The target is a helix-turn-helix DNA binding domain protein: MATTKPAEVDTVLVSCDALAAYMEDGRFSVRSLARAVEVILVRDWVAGRPRPTCSSASIGHLRSGARRRCRRDRARAIEEALGATSGSLFRMKVRPDDWYLANAA

The starting antibody Fv, numbered sequentially along its heavy (H:) and light (L:) chains, is: VH: QVQLQQPGAELVKPGASVKLSCKASGYFSPKDTINWVKQRPGQGLEWIGNVYTRFGVENYNEKFKNKATLTVDTSSSTAYMQLSSLTSDDSAFYYCVRLYGPHVEYWGQGTLVTVSA VL: EIVMTQAAPSVPVTPGESVSISCRSSKSLLGYTGYNSLNWFLQRPGQSPQLLIYRASNRASGVPDRFSGSGSETAFTLRTSRVEAEDVGVYYCMQDTADDGTFGSGTKLELK

Predicted structure:
Amino acid sequence: MATTKPAEVDTVLVSCDALAAYMEDGRFSVRSLARAVEVILVRDWVAGRPRPTCSSASIGHLRSGARRRCRRDRARAIEEALGATSGSLFRMKVRPDDWYLANAA
Amino acid sequence: QVQLQQPGAELVKPGASVKLSCKASGYFSPKDTINWVKQRPGQGLEWIGNVYTRFGVENYNEKFKNKATLTVDTSSSTAYMQLSSLTSDDSAFYYCVRLYGPHVEYWGQGTLVTVSA
Amino acid sequence: EIVMTQAAPSVPVTPGESVSISCRSSKSLLGYTGYNSLNWFLQRPGQSPQLLIYRASNRASGVPDRFSGSGSETAFTLRTSRVEAEDVGVYYCMQDTADDGTFGSGTKLELK
């Protein structure tokens, strides 16, 4: 029985090209977007937990399409930093079981 | 309508610091940056750095990393640049530039900094 | 570090002529979405710089249609047809990739 890790990634990037377009319109680099995202995450940070971070590499992998999964809090922070409508760049990940049921009809 | 207001001139002594202000009209959005540009009289433009005004995220030209410090006060819609350890090489016009997206920009009138013993 | 090169420090012109100003970058300015992060500015005597062209080929609001930009990646050209007296000044190219901004050295457009 293979255990699936807890869903640390709540969302999936819909389009890396759309992310890149929002970044270019806002003149964000991977570095400056990562810093802006970190500011937002720290704003919502709960005392007693490790301080949240966001690396340039994490943003770069999303923009290039090398990675599409993203934790919900980071995905929302990216959308906020870019001025995008919540949910427009990242959508909730459909779990395999839920996907099968939704598409069996 | 003036979008950015800068003081016209600052006379300072060598070795001192100066803090230049740039007051924006209106409200900052997530995409607004305030950029700073140096121009010595009769010479070209040099980009110093910028700040993403809603988040306080700064980027610096490496040449100015140890000369300039950029800050923003969002409550007053004012950006600041502090220049430290002033020398005659720092005598120049300093423009602030508000950028929003790829095609919207506003230039301040510039502040003439004169470093004189 | 991206170096922006404007090989001509000045270009003398007669009113009514067409003129082109060149700019080269040491690295490609082509972005992920296919746009080049290259801007052109005009600084008239005694004035702040004015944006003419953004993303290599788009005229800024209020800029006369006699100005046009072209080029991609590392080589860019600003062209103005039928030069007028108000076009006198220094033209700067600038790259503005997100973490960095760099001006070219400028090209002065002078009346003969």

Every structure and outcome here is a computer prediction, untested by experiment.

## Design 1

We begin with H:L99D/L:D99L. In CDR-H3, H:Leu99 packs against target Arg27, while L:Asp99 in CDR-L3 hydrogen-bonds to target Ser29 and touches Arg31 (unprefixed residues are always the target's). Predicted binding is essentially unchanged, so the start remains the current lead. H:Asp99 forms a salt bridge with Arg27 and L:Leu99 rests on Phe28 and Ser29, perhaps an even trade.

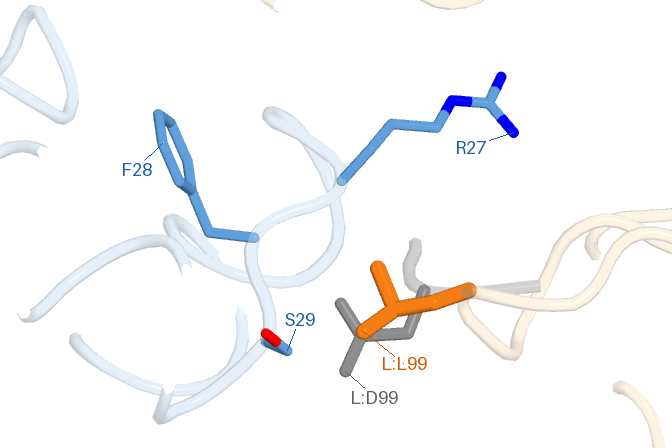
L:D99L near Arg27, Phe28 and Ser29, with the old binder overlaid on the new pose (old side chain gray, new orange, target blue). Dashes in these pictures mark polar contacts in a single prediction; only those that persist from model to model count as bonds in the text.

## Design 2

H:L99S/H:H103K replaces the same leucine and a histidine that grazes Arg27. The modelled interface holds level. H:Ser99 hydrogen-bonds to Arg27 and H:Lys103 finds no steady partner, so a polar contact seems to stand in for packing without surpassing it.

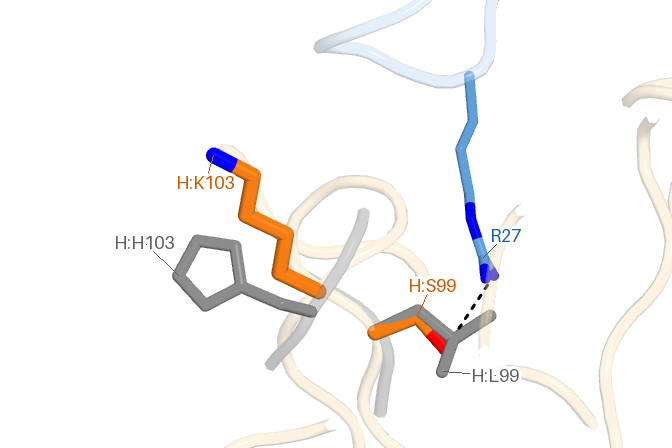
H:L99S/H:H103K beside Arg27.

## Design 3

In H:N59D/L:R55K, the CDR-H2 asparagine only brushes Ser32, whereas the CDR-L2 arginine pairs with Asp25. Predicted affinity hardly moves. H:Asp59 gains a salt bridge with Arg31 and takes over the Ser29 hydrogen bond from L:Asp99, but L:Lys55 lets go of Asp25. The effects may cancel.

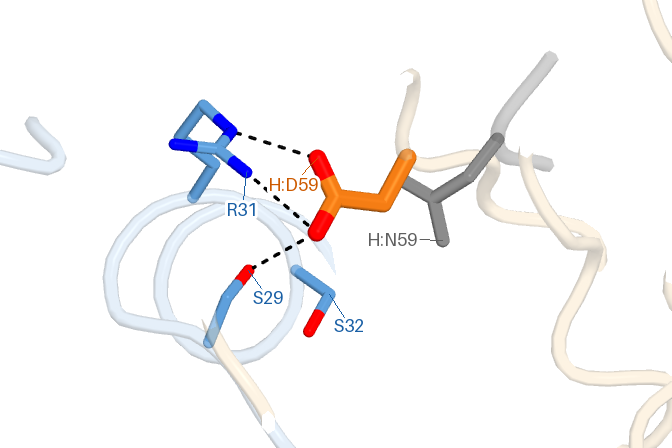
H:N59D with Ser29, Arg31 and Ser32.

## Design 4

L:T33Y changes a CDR-L1 threonine that sits against a target helix at Ala20, Ala21 and Glu24, hydrogen-bonding to Glu24 through side chain and backbone. This is a poorer predicted binder. The tyrosine reaches the backbone of Asp17 and Ala18 but abandons Glu24, whose carboxylate probably suits the compact threonine better.

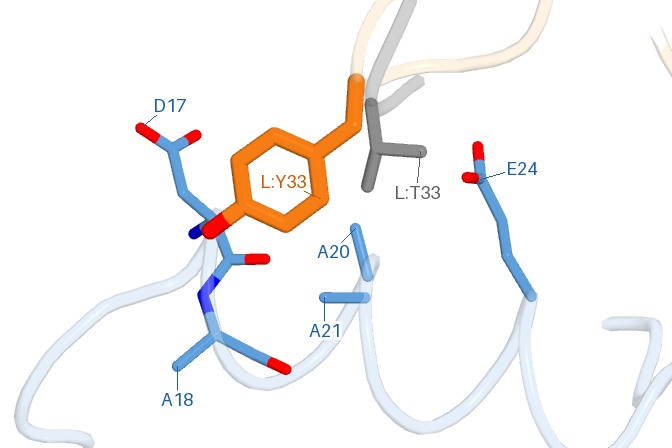
L:T33Y along Asp17, Ala18, Ala20, Ala21 and Glu24.

## Design 5

Nearby, L:G31F replaces a glycine in marginal contact with Glu24. The modelled interface deteriorates. The ring packs against Glu24, but L:Thr33 loses its backbone hydrogen bond there, suggesting that this side chain disturbs the loop.

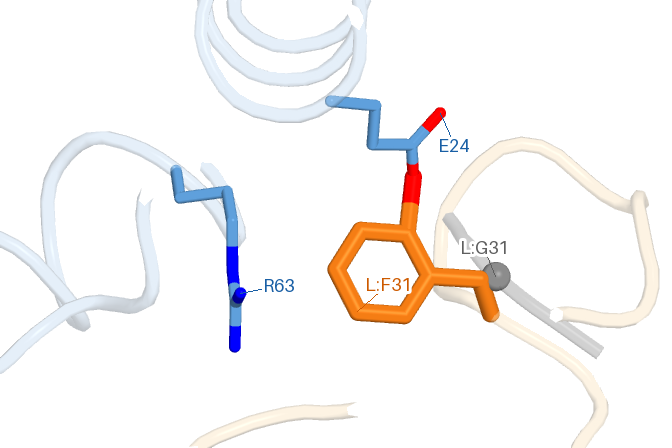
L:G31F with Glu24 and Arg63.

## Design 6

H:K31Y/L:G31I alters that glycine along with a CDR-H1 lysine lying against Gly26. The predicted loss is large, and the complex cannot be placed with confidence. No contacts are available to explain it, and either substitution could be responsible.

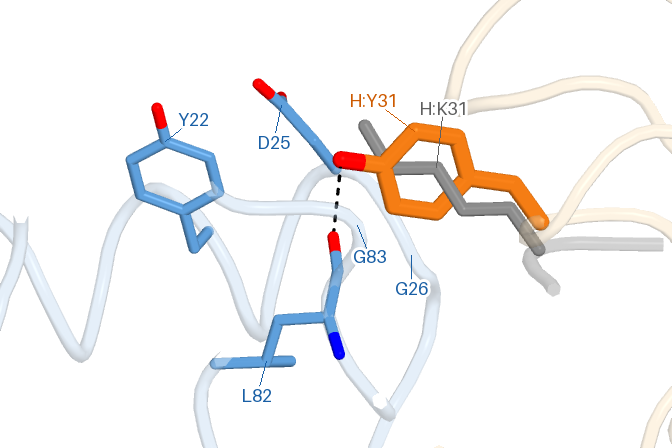
H:K31Y near Tyr22, Asp25, Gly26, Leu82 and Gly83.

## Design 7

Next comes H:P30L/H:Y52G. The proline skims Phe28, Glu80 and Ala81; the CDR-H2 tyrosine hydrogen-bonds to the Arg27 backbone and packs against Phe28 and Ser32. The pair is expected to reduce affinity. Neither replacement holds a steady contact, and H:Leu99 slips off Arg27. Removing the ring is a plausible cause, though it is not tested alone.

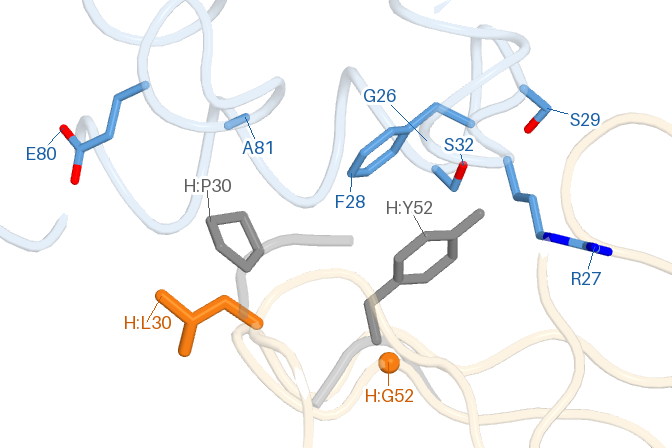
H:P30L/H:Y52G with Gly26 through Ser29, Ser32, Glu80 and Ala81.

## Design 8

H:L99E/L:D99H revisits the leucine on Arg27 and the aspartate on Ser29 and Arg31. Predicted binding stays about the same. H:Glu99 forms a salt bridge with Arg27, and L:His99 turns to that arginine's backbone. Again the salt bridge brings no net benefit, perhaps because burying charge is costly or the Ser29 bond is lost.

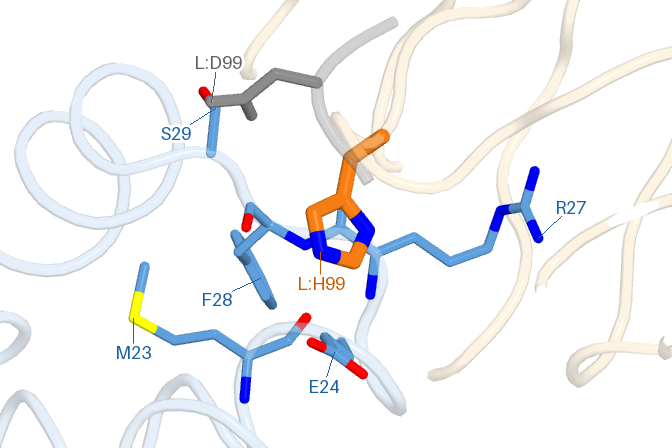
L:D99H with Met23, Glu24, Arg27, Phe28 and Ser29, the old binder overlaid on the new pose.

## Design 9

L:G31I/L:D99I puts isoleucine in place of both the glycine near Glu24 and the aspartate on Ser29. This is predicted to diminish binding sharply, leaving no reliable pose. Both such collapses share L:Ile31, whose branching next to the backbone may strain CDR-L1, but neither isolates it.

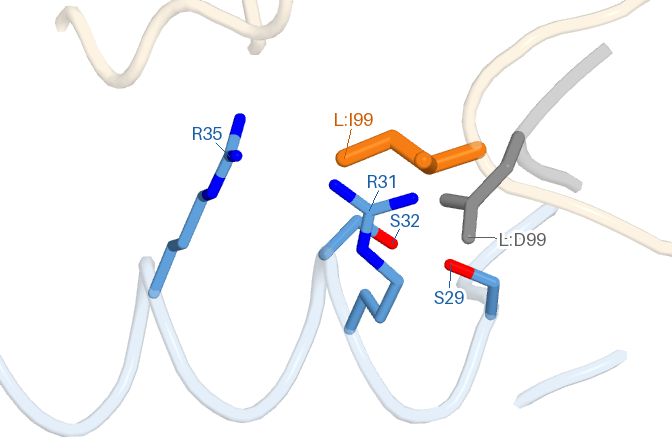
L:D99I near Ser29, Arg31, Ser32 and Arg35.

## Design 10

H:E58T changes a CDR-H2 glutamate with no steady target contact. The modelled interface improves, and this becomes the current lead. The backbone of H:Thr58 hydrogen-bonds to Arg35, and H:Tyr52 now packs on Arg27. Since the new bond uses the backbone, threonine probably helps indirectly, by adjusting how this segment sits.

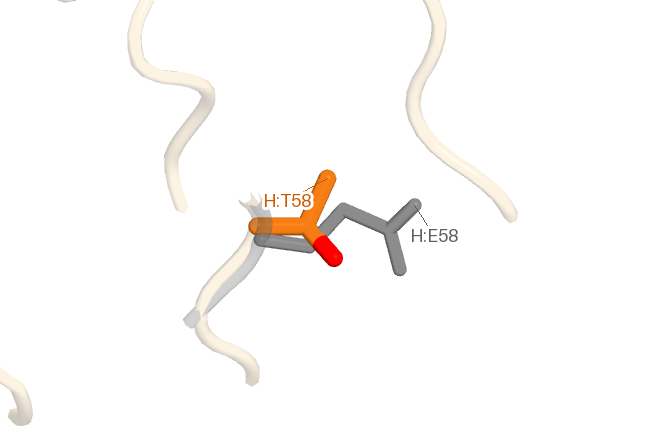
H:E58T, with no target residue close enough to draw.

## Design 11

With H:Thr58 retained, H:L99W/L:G31L replaces the leucine on Arg27 and the glycine, now clear of the target. The result is a predicted gain, and both carry forward. H:Trp99 packs against Arg27, plausibly because its broad ring suits the flat, charged guanidinium group. L:Leu31 meets Glu24 while L:Thr33 keeps its bonds. Leucine may fit where phenylalanine and isoleucine struggle, but the surroundings have changed too, and the credit cannot be divided.

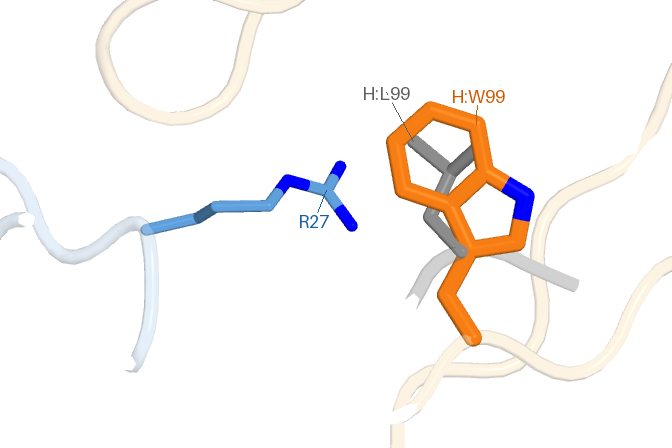
H:L99W beside Arg27.

## Design 12

L:Y32A removes a CDR-L1 ring that packs against Asp17 and Ala20 and hydrogen-bonds to Asp17. Predicted affinity is little changed, and the current lead stands. Alanine preserves the backbone hydrogen bond to Glu24, which may matter more than the ring.

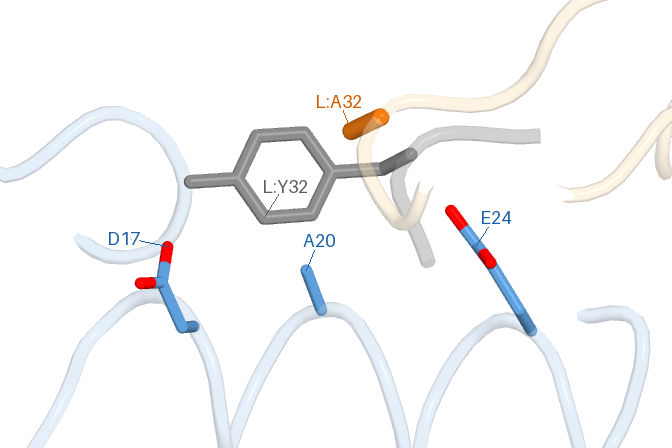
L:Y32A with Asp17, Ala20 and Glu24.

## Design 13

H:Y52F/H:N59F replaces the tyrosine bonded to the Arg27 backbone and an asparagine now bonded to Arg31. This is a far poorer predicted binder. Both hydrogen bonds go, although H:Phe52 packs on Arg27, Phe28 and Ser32. H:Phe59 lies against Arg31, Ser32 and Arg35 and may crowd that polar helix face, since H:Val57 loses Ala36 and L:Asp99 loses its bond to Ser32.

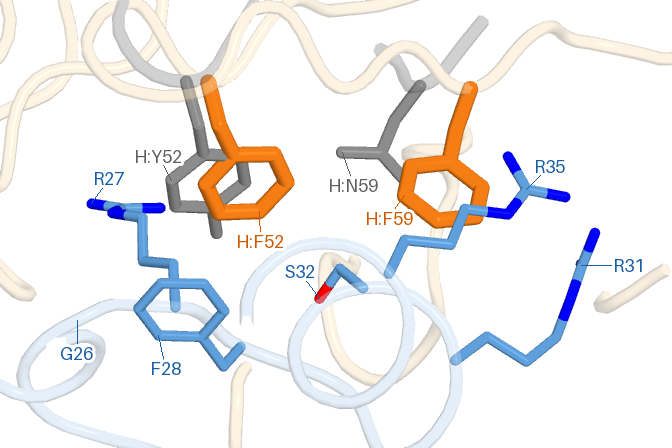
H:Y52F/H:N59F with Gly26, Arg27, Phe28, Arg31, Ser32 and Arg35.

## Design 14

H:Y52H/H:P102D changes the same tyrosine and a CDR-H3 proline resting on Asp25. The modelled interface deteriorates markedly. Histidine keeps the Arg27 backbone bond but loses Ser32, and H:Asp102 makes no steady contact. The smaller ring, or repulsion between the aspartate and Asp25, could be to blame.

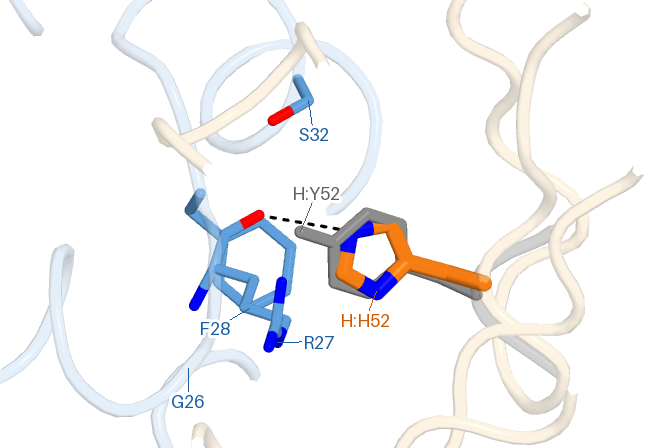
H:Y52H with Gly26, Arg27, Phe28 and Ser32.

## Design 15

H:N50W replaces a CDR-H2 asparagine that has no steady partner on the target. It is expected to reduce affinity greatly. Tryptophan reaches Arg27, but the hydrogen bonds from H:Asn59 to Arg31 and L:Asp99 to Ser32 disappear. The bulky ring probably displaces its neighbors.

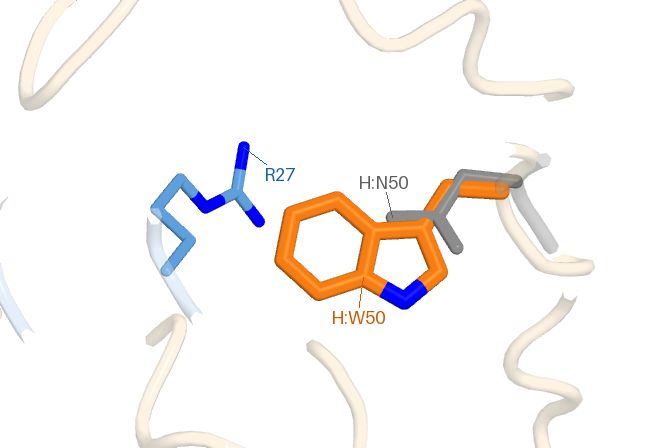
H:N50W beside Arg27.

## Design 16

H:N50L/H:Y52F changes that asparagine together with the tyrosine on Arg27, Phe28 and Ser32. The pair is predicted to boost binding and becomes the current lead. H:Leu50 only grazes Arg27, H:Phe52 packs against all of the tyrosine's partners, and the L:Asp100 backbone gains a hydrogen bond to Arg27. A snug nonpolar setting may suit the arginine's aliphatic stem, though neither substitution is isolated. The tyrosine hydroxyl looks dispensable here, which casts suspicion on H:Phe59 in design 13.

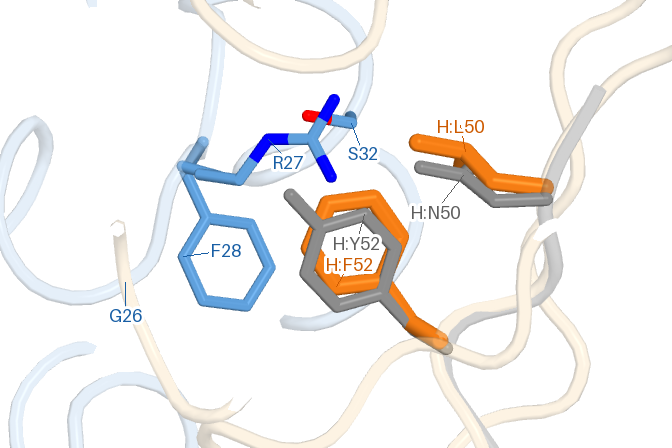
H:N50L/H:Y52F with Gly26, Arg27, Phe28 and Ser32.

## What this target wants

Design 16 is the best overall, a far better predicted binder than the start, with a confidently modelled interface. It carries H:N50L/H:Y52F/H:E58T/H:L99W/L:G31L: VH: QVQLQQPGAELVKPGASVKLSCKASGYFSPKDTINWVKQRPGQGLEWIGLVFTRFGVTNYNEKFKNKATLTVDTSSSTAYMQLSSLTSDDSAFYYCVRWYGPHVEYWGQGTLVTVSA VL: EIVMTQAAPSVPVTPGESVSISCRSSKSLLLYTGYNSLNWFLQRPGQSPQLLIYRASNRASGVPDRFSGSGSETAFTLRTSRVEAEDVGVYYCMQDTADDGTFGSGTKLELK

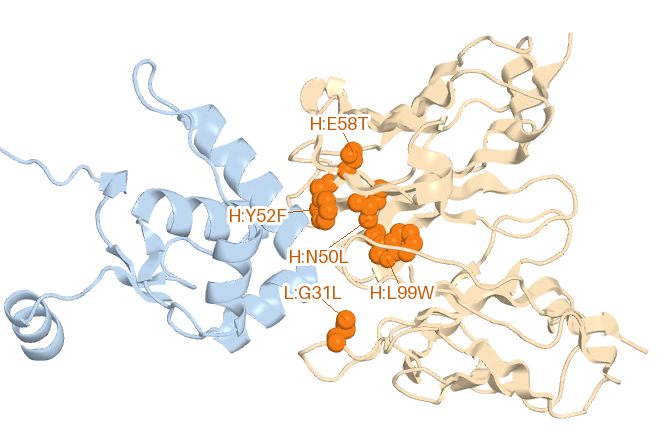
The final complex, with the target pale blue, the binder pale orange and the substituted side chains as orange spheres.

The predictions favor enclosing the target's Arg27 loop with aromatic rings at H:52 and H:99, a moderate nonpolar side chain at H:50, and hydrogen bonds from L:Asp99 and the L:Asp100 backbone. Designs adding a salt bridge to Arg27 show no net gain.

On one flank, the models favor a compact hydrogen-bonding threonine at L:33 to hold Glu24, with leucine accommodated at L:31 and the ring at L:32 optional. On the other, they favor threonine at H:58, while H:Phe55 and H:Val57, never varied, cover the nonpolar patch around Ala36.

The predictions argue against large rings at H:50, L:31 and L:33. Less certainly, because these come paired with other substitutions, they disfavor isoleucine at L:31, phenylalanine at H:59, a small residue at H:52 and an acid at H:102 near Asp25.